The binder covers a mostly beta-strand surface of its target, a bacterial protein annotated as an acyl carrier protein. The site takes in the N-terminal strand, where lysines sit among hydrophobic side chains, along with neighboring strands and a short helical turn. The binder is an antibody Fv, numbered sequentially along each chain. Every structure and outcome here is computed, and none comes from a measurement.

Target sequence: MSKKIFKTIELHGSKSGEISLCNLSNPYGIGSSDILSIGVALKKESGIDWKVHIPYENLKDLITALQEIEKNNT

Starting Fv: VH: QVQLVQSGAEVKKPGSSVKVSCKASGYNFNKFAYSWVRQAPGQGLEWIGGIDLEQNEINYNAKFQGRVTITVDKSTTTAYMELSSLRSEDTAVYFCARSAPLPEFTLMAVWGQGTTVTVSS VL: DIQMTQSPSSLSASVGDRVTITCKASQSIGIWLAWYQQKPGKAPKFLIYAASNRDSGVPDRFSGSGSGTDFTLTISSLQPEDFATYFCQQVYSNSPTFGQGTKLEIK

In silico complex, binder last:
């Protein structure tokens, strides 16, 4: 399993927190499809506190939902 | 403060071994990956190998396979690289580096100061 | 191994100039390319990841672009402190490789 980082985003309201977006190869063993890993670190020097794995097949629907959420809450 | 501090310069004879240390501080050692990179005088950068402590994976550059061992001591938050059967062409500055952003062991955001290893008769 | 070839090997430029350095991979590496700056006697300094994202604290005059096999690092308005050697690095494989370096000299 290997990670490759697309982007990090500063976690608003934290001293050194981050949101990370990574490609994860072989997430469930050799031959498993790549997956998006979204991580949150409250302090980046302490490592990721939480992460979720999102199949790329779900990405379009997730983006659409997040755009709607943003529009309705900002 | 996030830091990597390496052991001091070494002068070695051909055929011997060298073990370079890399003391990490200011962060959770076990959540990151560490790489070793060398640079011969006037030359470019050459990746030697790395260890991902989160995934428990070690990878070596095939050029060094069989001569290099990368280890860690979690209690002292120190990474080590040992290179055996030294030759004059192993003369270089040896760097340790921590992955960045988290936890990519091949992407090297934090670097140690370097350790000069000279191999000569 | 994936070969990384930089062009030019060296160049000279004046303060204020726009400088472009290229890096070519021997096979497609997607966007999985990093850039480093190294000054004499110092460890490399990380500049750019995923071809185009600046590390925190890197001046915005540094930008990267490209995907696949062809990548560029651009310095939009050269400053005296930008005198250094620049390296690209592929991080696509589990055995990353560096370009040979581009030495930037400021007139």
């Amino acid at each position: 399993m290997s990670k490759k980082i697309f982007k990090t985003i500063e976690l608003h309201g934290s001293k050194s927190g981050e949101i990370s977006l990574c490609n994860l190869s072989n997430p469930y063993g050799i031959g498993s499809s790549d997956i998006l890993s979204i991580g949150v670190a409250l302090k980046k020097e302490s490592g990721i506190d939480w992460k979720v794995h999102i199949p790329y097949e779900n990405l379009k629907d997730l983006i659409t939902a997040l755009q709607e959420i943003e529009k309705n809450n900002t | 403060q996030v830091q990597l501090v390496q052991s001091g310069a070494e002068v070695k004879k051909p055929g011997s071994s060298v073990k370079v240390s890399c003391k990490a501080s200011g962060y959770n050692f076990n959540k990151f990956a560490y790489s070793w990179v060398r640079q011969a005088p006037g030359q470019g950068l050459e990746w030697i190998g790395g260890i991902d402590l989160e995934q428990n994976e070690i990878n070596y550059n095939a050029k060094f396979q069989g001569r290099v061992t990368i280890t860690v001591d979690k209690s002292t938050t120190t990474a080590y690289m040992e290179l055996s059967s030294l030759r004059s062409e192993d003369t270089a500055v040896y760097f340790c580096a921590r992955s960045a952003p988290l936890p990519e062991f091949t992407l090297m955001a934090v670097w140690g100061q370097g350790t000069t290893v000279t191999v000569s008769s | 191994d994936i070969q990384m070839t930089q062009s030019p090997s060296s160049l000279s430029a004046s303060v204020g100039d726009r400088v472009t350095i290229t890096c070519k991979a021997s096979q497609s590496i997607g966007i999985w390319l990093a850039w480093y700056q190294q000054k004499p006697g110092k460890a490399p300094k990380f500049l750019i990841y995923a071809a185009s994202n600046r590390d925190s604290g890197v001046p915005d005059r540094f930008s990267g672009s490209g995907s696949g096999t062809d990548f560029t690092l651009t310095i939009s308005s050269l400053q005296p402190e930008d005198f250094a050697t620049y390296f690209c690095q592929q991080v696509y494989s589990n055995s990353p490789t560096f370009g040979q370096g581009t030495k930037l000299e400021i007139k």

Each round edits the parent, meaning the best design so far, and is judged against it.

Round 1 is light-chain W32M in CDR-L1, where the tryptophan lies against target Lys4, Ile5, Phe6 and Asn23. Computed binding goes down, and the parent stays. The variant has no reliably placed complex to inspect, but a flexible methionine probably cannot cover this strand the way a broad, flat ring does.

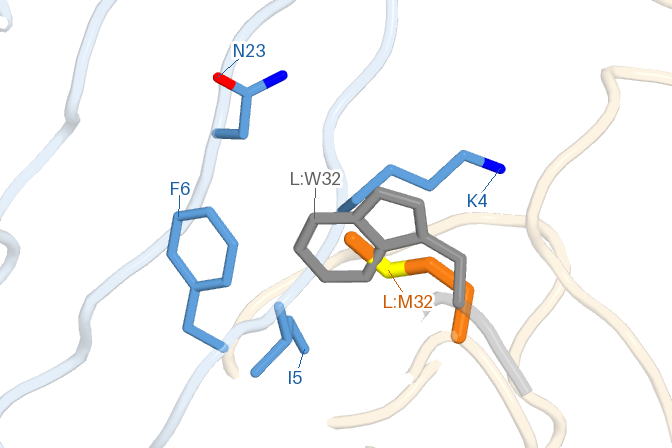
Light-chain W32M beside target Lys4, Ile5, Phe6 and Asn23, with the old side chain gray, the new one orange and target residues blue. The close-ups each come from a single predicted structure, whose polar contacts are dashed; the text counts only contacts that most of the models share.

Round 2 makes light-chain V91N in CDR-L3, at a valine that only grazes target Lys4. The calculation strongly favors it, and it becomes the parent. Asn91 hardly reaches Lys4 either, but heavy-chain Asp52 gains a salt bridge with target Lys3, and the backbone of heavy-chain Pro103 hydrogen-bonds to that lysine. The effect looks indirect, perhaps a change in how the loops of the two chains settle together.

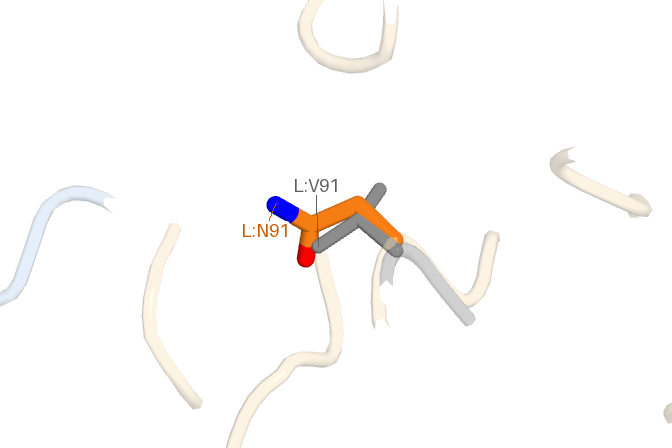
Light-chain V91N, with no target residue near enough to draw.

Round 3 tries light-chain Y92G next door, where the tyrosine's backbone hydrogen-bonds to target Lys4. Computed binding is about level, so the edit is not kept. Gly92 merely brushes Lys4, while light-chain Asn94 picks up a hydrogen bond to target Ser2, which may offset the loss.

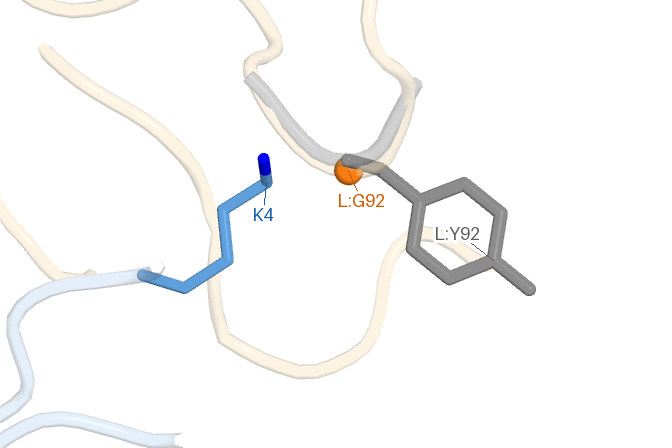
Light-chain Y92G next to target Lys4.

In round 4, heavy-chain K31Y replaces a CDR-H1 lysine that touches target Gly47 and hydrogen-bonds to the backbone of target Ile48. The edit is predicted to be harmless but no help, and Lys31 stays. The tyrosine rests on target Ser46 and Gly47 without that hydrogen bond, apparently an even trade.

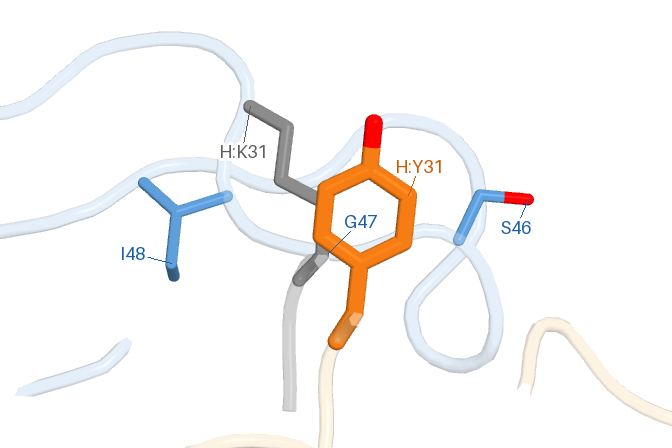
Heavy-chain K31Y with target Ser46, Gly47 and Ile48.

Round 5 is heavy-chain L102R, at a CDR-H3 leucine that contacts target Ile5 and Cys22. It is strongly disfavored by the calculation and dropped. No dependable binding mode emerges. A plausible cause is the long, positive side chain entering a partly hydrophobic patch close to target Lys3 and Lys51.

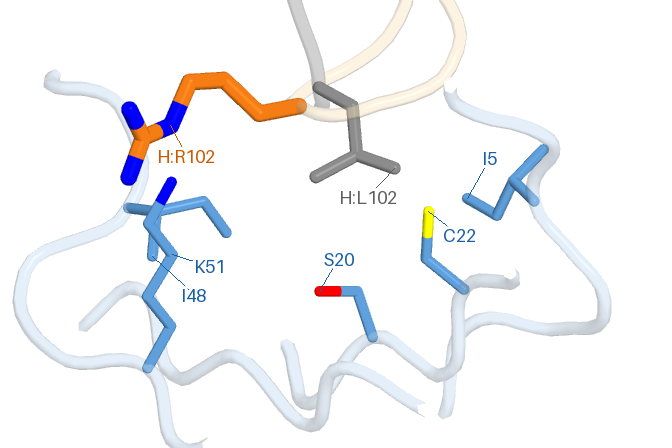
Heavy-chain L102R, overlaid on the parent's pose, among target Ile5, Ser20, Cys22, Ile48 and Lys51.

Round 6 combines light-chain A50Y+N91W. Ala50, in CDR-L2, sits against target Phe6, and Asn91 is just within reach of target Lys4. Computed binding falls sharply, and neither edit is kept. The complex cannot be placed with confidence. Large rings may crowd these positions, though the blame cannot be divided between them.

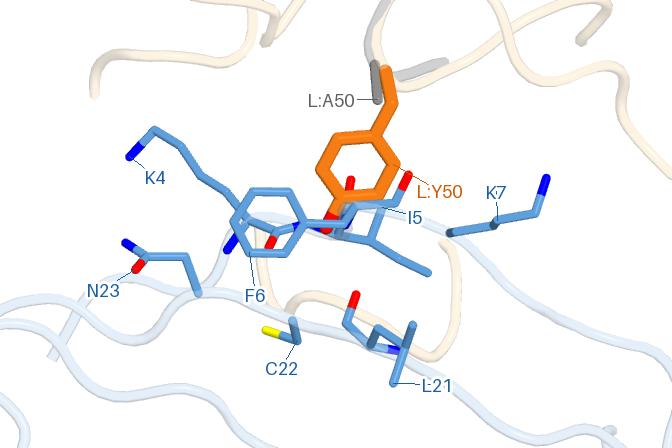
Light-chain A50Y, overlaid on the parent's pose, near target Lys4 to Lys7 and Leu21 to Asn23.

Round 7 pairs heavy-chain D52W + light-chain N91E. Asp52, in CDR-H2, forms a salt bridge with target Lys3, while Asn91 skims target Lys4. The pair is predicted to be very harmful and is discarded. Both new residues make only glancing contact, and heavy-chain Glu54 loses its own salt bridge to Lys3. Stripping acidic partners from that lysine is a likely cause, although Glu91 may contribute too.

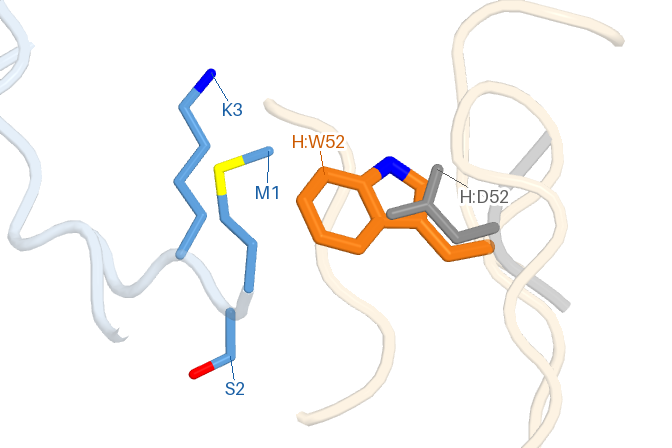
Heavy-chain D52W beside target Met1, Ser2 and Lys3.

Round 8 is heavy-chain P101A + light-chain Y49A. Pro101, in CDR-H3, lightly touches target Glu18 and Ile48. Tyr49, a framework residue, lies on target Ile5 and Lys7 and hydrogen-bonds to both backbone and side chain of target Thr8. The calculation disfavors the pair, leaving the parent in place. Ala101 settles against target Lys44 and Gly47, but Ala49 holds no lasting contact. Losing the tyrosine seems the likelier cost, though neither edit is tested alone.

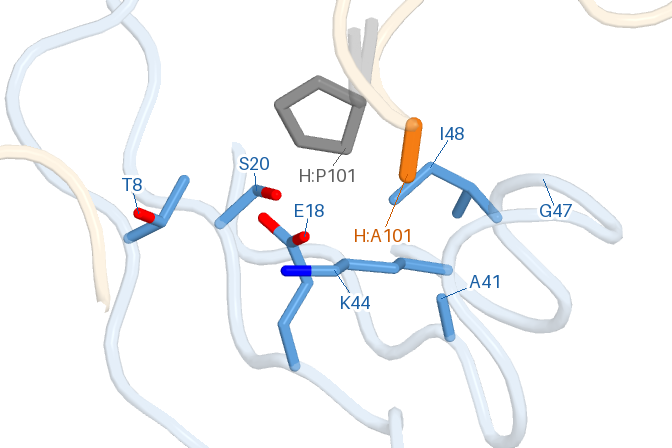
Heavy-chain P101A with nearby target residues including Glu18, Lys44, Gly47 and Ile48.

Round 9 makes heavy-chain R98Q, at a CDR-H3 arginine salt-bridged to Glu45 in the target's helical turn. Computed binding goes far down, so Arg98 stays. The glutamine makes no stable contact, and heavy-chain Tyr27 and Asn28 lose their packing and backbone hydrogen bond, respectively, with Glu45. New contacts elsewhere evidently do not compensate, suggesting that the charge pair anchors this side of the interface.

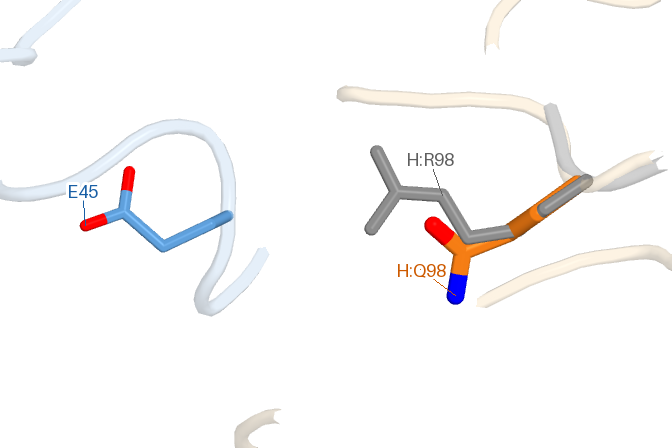
Heavy-chain R98Q and target Glu45.

Round 10 returns, with light-chain W32E, to the tryptophan covering target Lys4, Ile5, Phe6 and Asn23. The calculation heavily disfavors the edit, which is set aside. As with methionine, there is no trustworthy pose. An acid near Lys4 might look attractive, but both results suggest that aromatic surface matters more here.

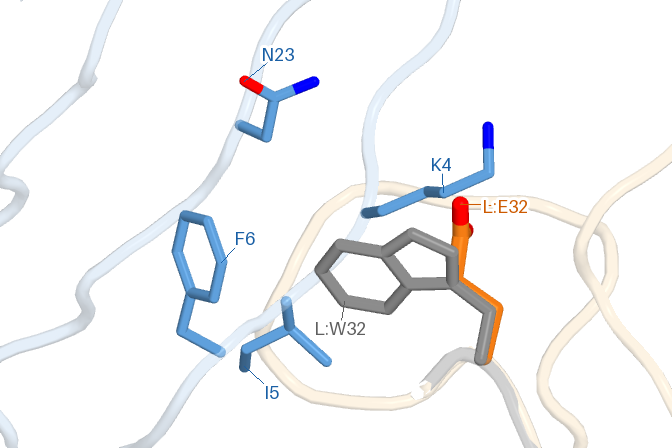
Light-chain W32E, overlaid on the parent's pose, with target Lys4, Ile5, Phe6 and Asn23.

Round 11 tries heavy-chain P101T + light-chain A50P, changing the proline that grazes target Glu18 and Ile48 and the alanine against target Phe6. A large drop in computed binding follows, and the parent is retained. The binding geometry is uncertain. Proline might distort CDR-L2, or threonine might reshape CDR-H3, and this pair cannot distinguish the two.

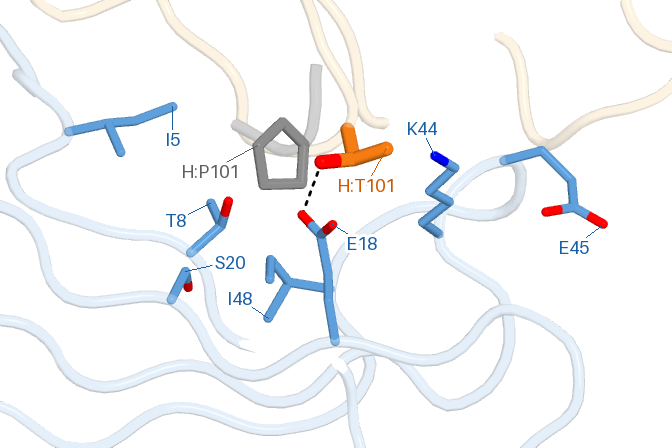
Heavy-chain P101T with surrounding target residues including Glu18, Ser20, Lys44 and Ile48.

Round 12 is heavy-chain Y27N, at a CDR-H1 tyrosine leaning on target Glu45. The predicted effect is neutral, and the edit is not carried forward. Asn27 has no persistent contact, while heavy-chain Asn28 trades its hydrogen bond with Glu45 for one to the backbone of target Ser46. The loop seems able to adjust without the ring.

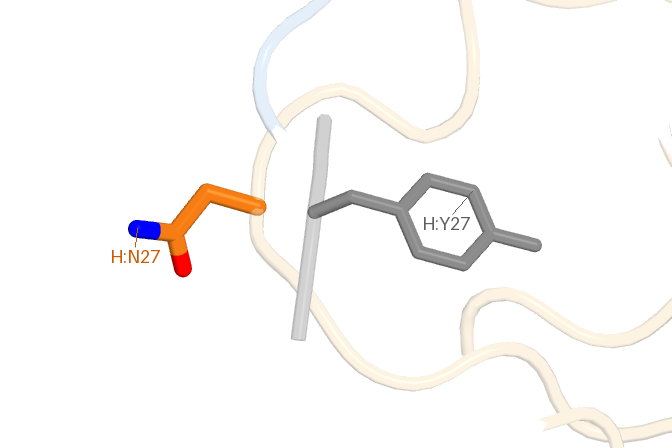
Heavy-chain Y27N, with the parent overlaid on the new pose and no target residue near enough to draw.

Round 13 combines heavy-chain Q55D+E104D. Gln55, in CDR-H2, touches target Met1 and Lys3 and hydrogen-bonds to the Met1 backbone, while Glu104, in CDR-H3, rests against Lys3. Computed binding goes up, and both edits enter the parent. Asp55 only brushes Lys3, Asp104 still lies against it, and heavy-chain Pro101 gains contact with target Gly47 as some other contacts disappear. These changes do not clearly explain the gain. Extra negative charge near Lys3 may help, but neither edit can be credited alone.

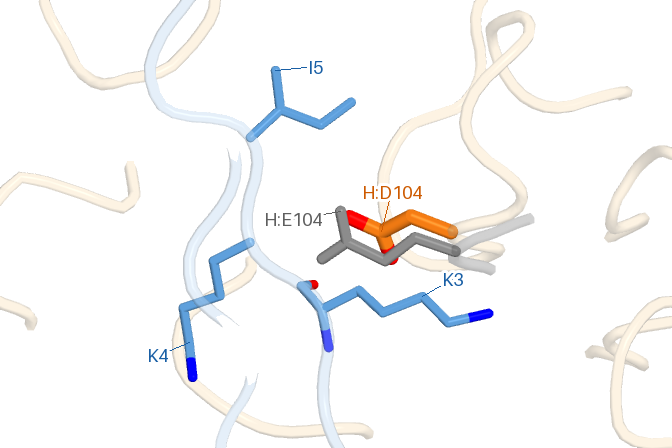
Heavy-chain E104D beside target Lys3, Lys4 and Ile5.

Round 14 makes heavy-chain L102D, again at the leucine on target Ile5 and Cys22. It is predicted to be helpful and is adopted. Asp102 contacts target Lys3, Ser20, Cys22 and Ile48, with a hydrogen bond to Ser20 and a salt bridge to Lys3, while heavy-chain Asp52 loses its bridge to that lysine. Set beside the arginine result, this suggests that the site accepts polar groups but is sensitive to the sign of a charge.

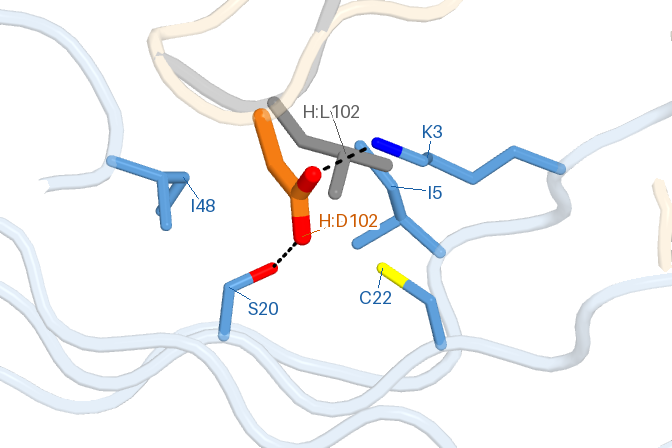
Heavy-chain L102D among target Lys3, Ile5, Ser20, Cys22 and Ile48.

Round 15 is heavy-chain D102Y, replacing the aspartate that pairs with target Lys3 and Ser20. The calculation favors it, making it the new parent. Tyr102 spreads across target Lys3, Ile5, Ser20, Cys22, Leu24, Ser37, Gly39, Ile48 and Lys51 and hydrogen-bonds to Ser37. Heavy-chain Asp52 and Asp55 gain salt bridges to Lys3, although light-chain Tyr49 loses its bond to the side chain of target Thr8. The ring probably fills this part of the sheet better than leucine or aspartate, while leaving Lys3 to the CDR-H2 acids.

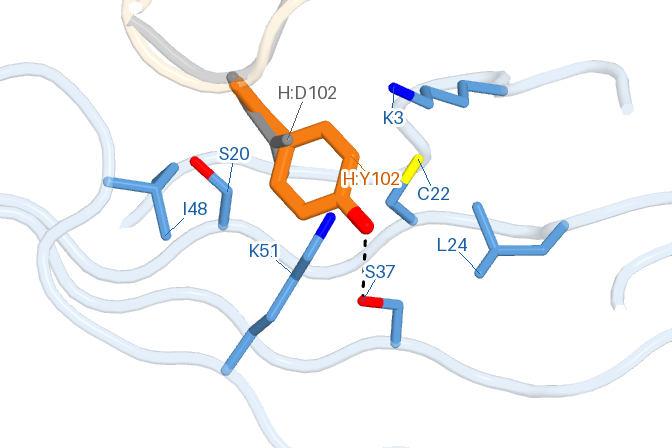
Heavy-chain D102Y among target Lys3, Ser20, Cys22, Leu24, Ser37, Ile48 and Lys51.

The best design overall is the round 15 variant, which differs from the start by light-chain V91N and heavy-chain Q55D+L102Y+E104D. Its predicted binding is far better than the start's, and its interface is modelled with confidence.

Final Fv: VH: QVQLVQSGAEVKKPGSSVKVSCKASGYNFNKFAYSWVRQAPGQGLEWIGGIDLEDNEINYNAKFQGRVTITVDKSTTTAYMELSSLRSEDTAVYFCARSAPYPDFTLMAVWGQGTTVTVSS VL: DIQMTQSPSSLSASVGDRVTITCKASQSIGIWLAWYQQKPGKAPKFLIYAASNRDSGVPDRFSGSGSGTDFTLTISSLQPEDFATYFCQQNYSNSPTFGQGTKLEIK

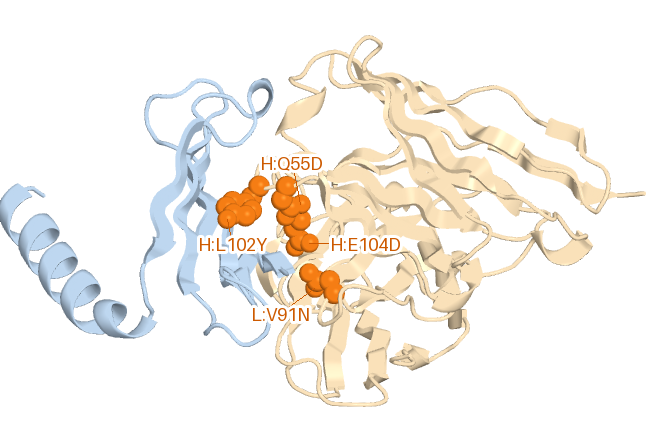
The whole final complex, with the target pale blue, the binder pale orange and side chains that differ from the start as orange spheres.

For this target, the predictions favor aromatic side chains over the strands. Heavy-chain position 102 does best with tyrosine, which offers both broad packing and a hydrogen bond. Light-chain Trp32 should stay over target Lys4 to Phe6, and light-chain Tyr49 probably should stay beside target Ile5, Lys7 and Thr8. They also favor complementary charges around that core: heavy-chain Asp52, Glu54 and Asp55 near target Lys3, and heavy-chain Arg98 against target Glu45. Asparagine is preferred at light-chain position 91 despite making little direct contact.

Heavy-chain positions 27 and 31 and light-chain position 92 tolerate the one substitution tried at each. The predictions argue against arginine at heavy-chain 102, neutralizing heavy-chain Arg98, or giving up the ring of light-chain Trp32. On the weaker evidence of paired edits, they also favor keeping light-chain Ala50 and avoiding tryptophan at heavy-chain 52 and tryptophan or glutamate at light-chain 91.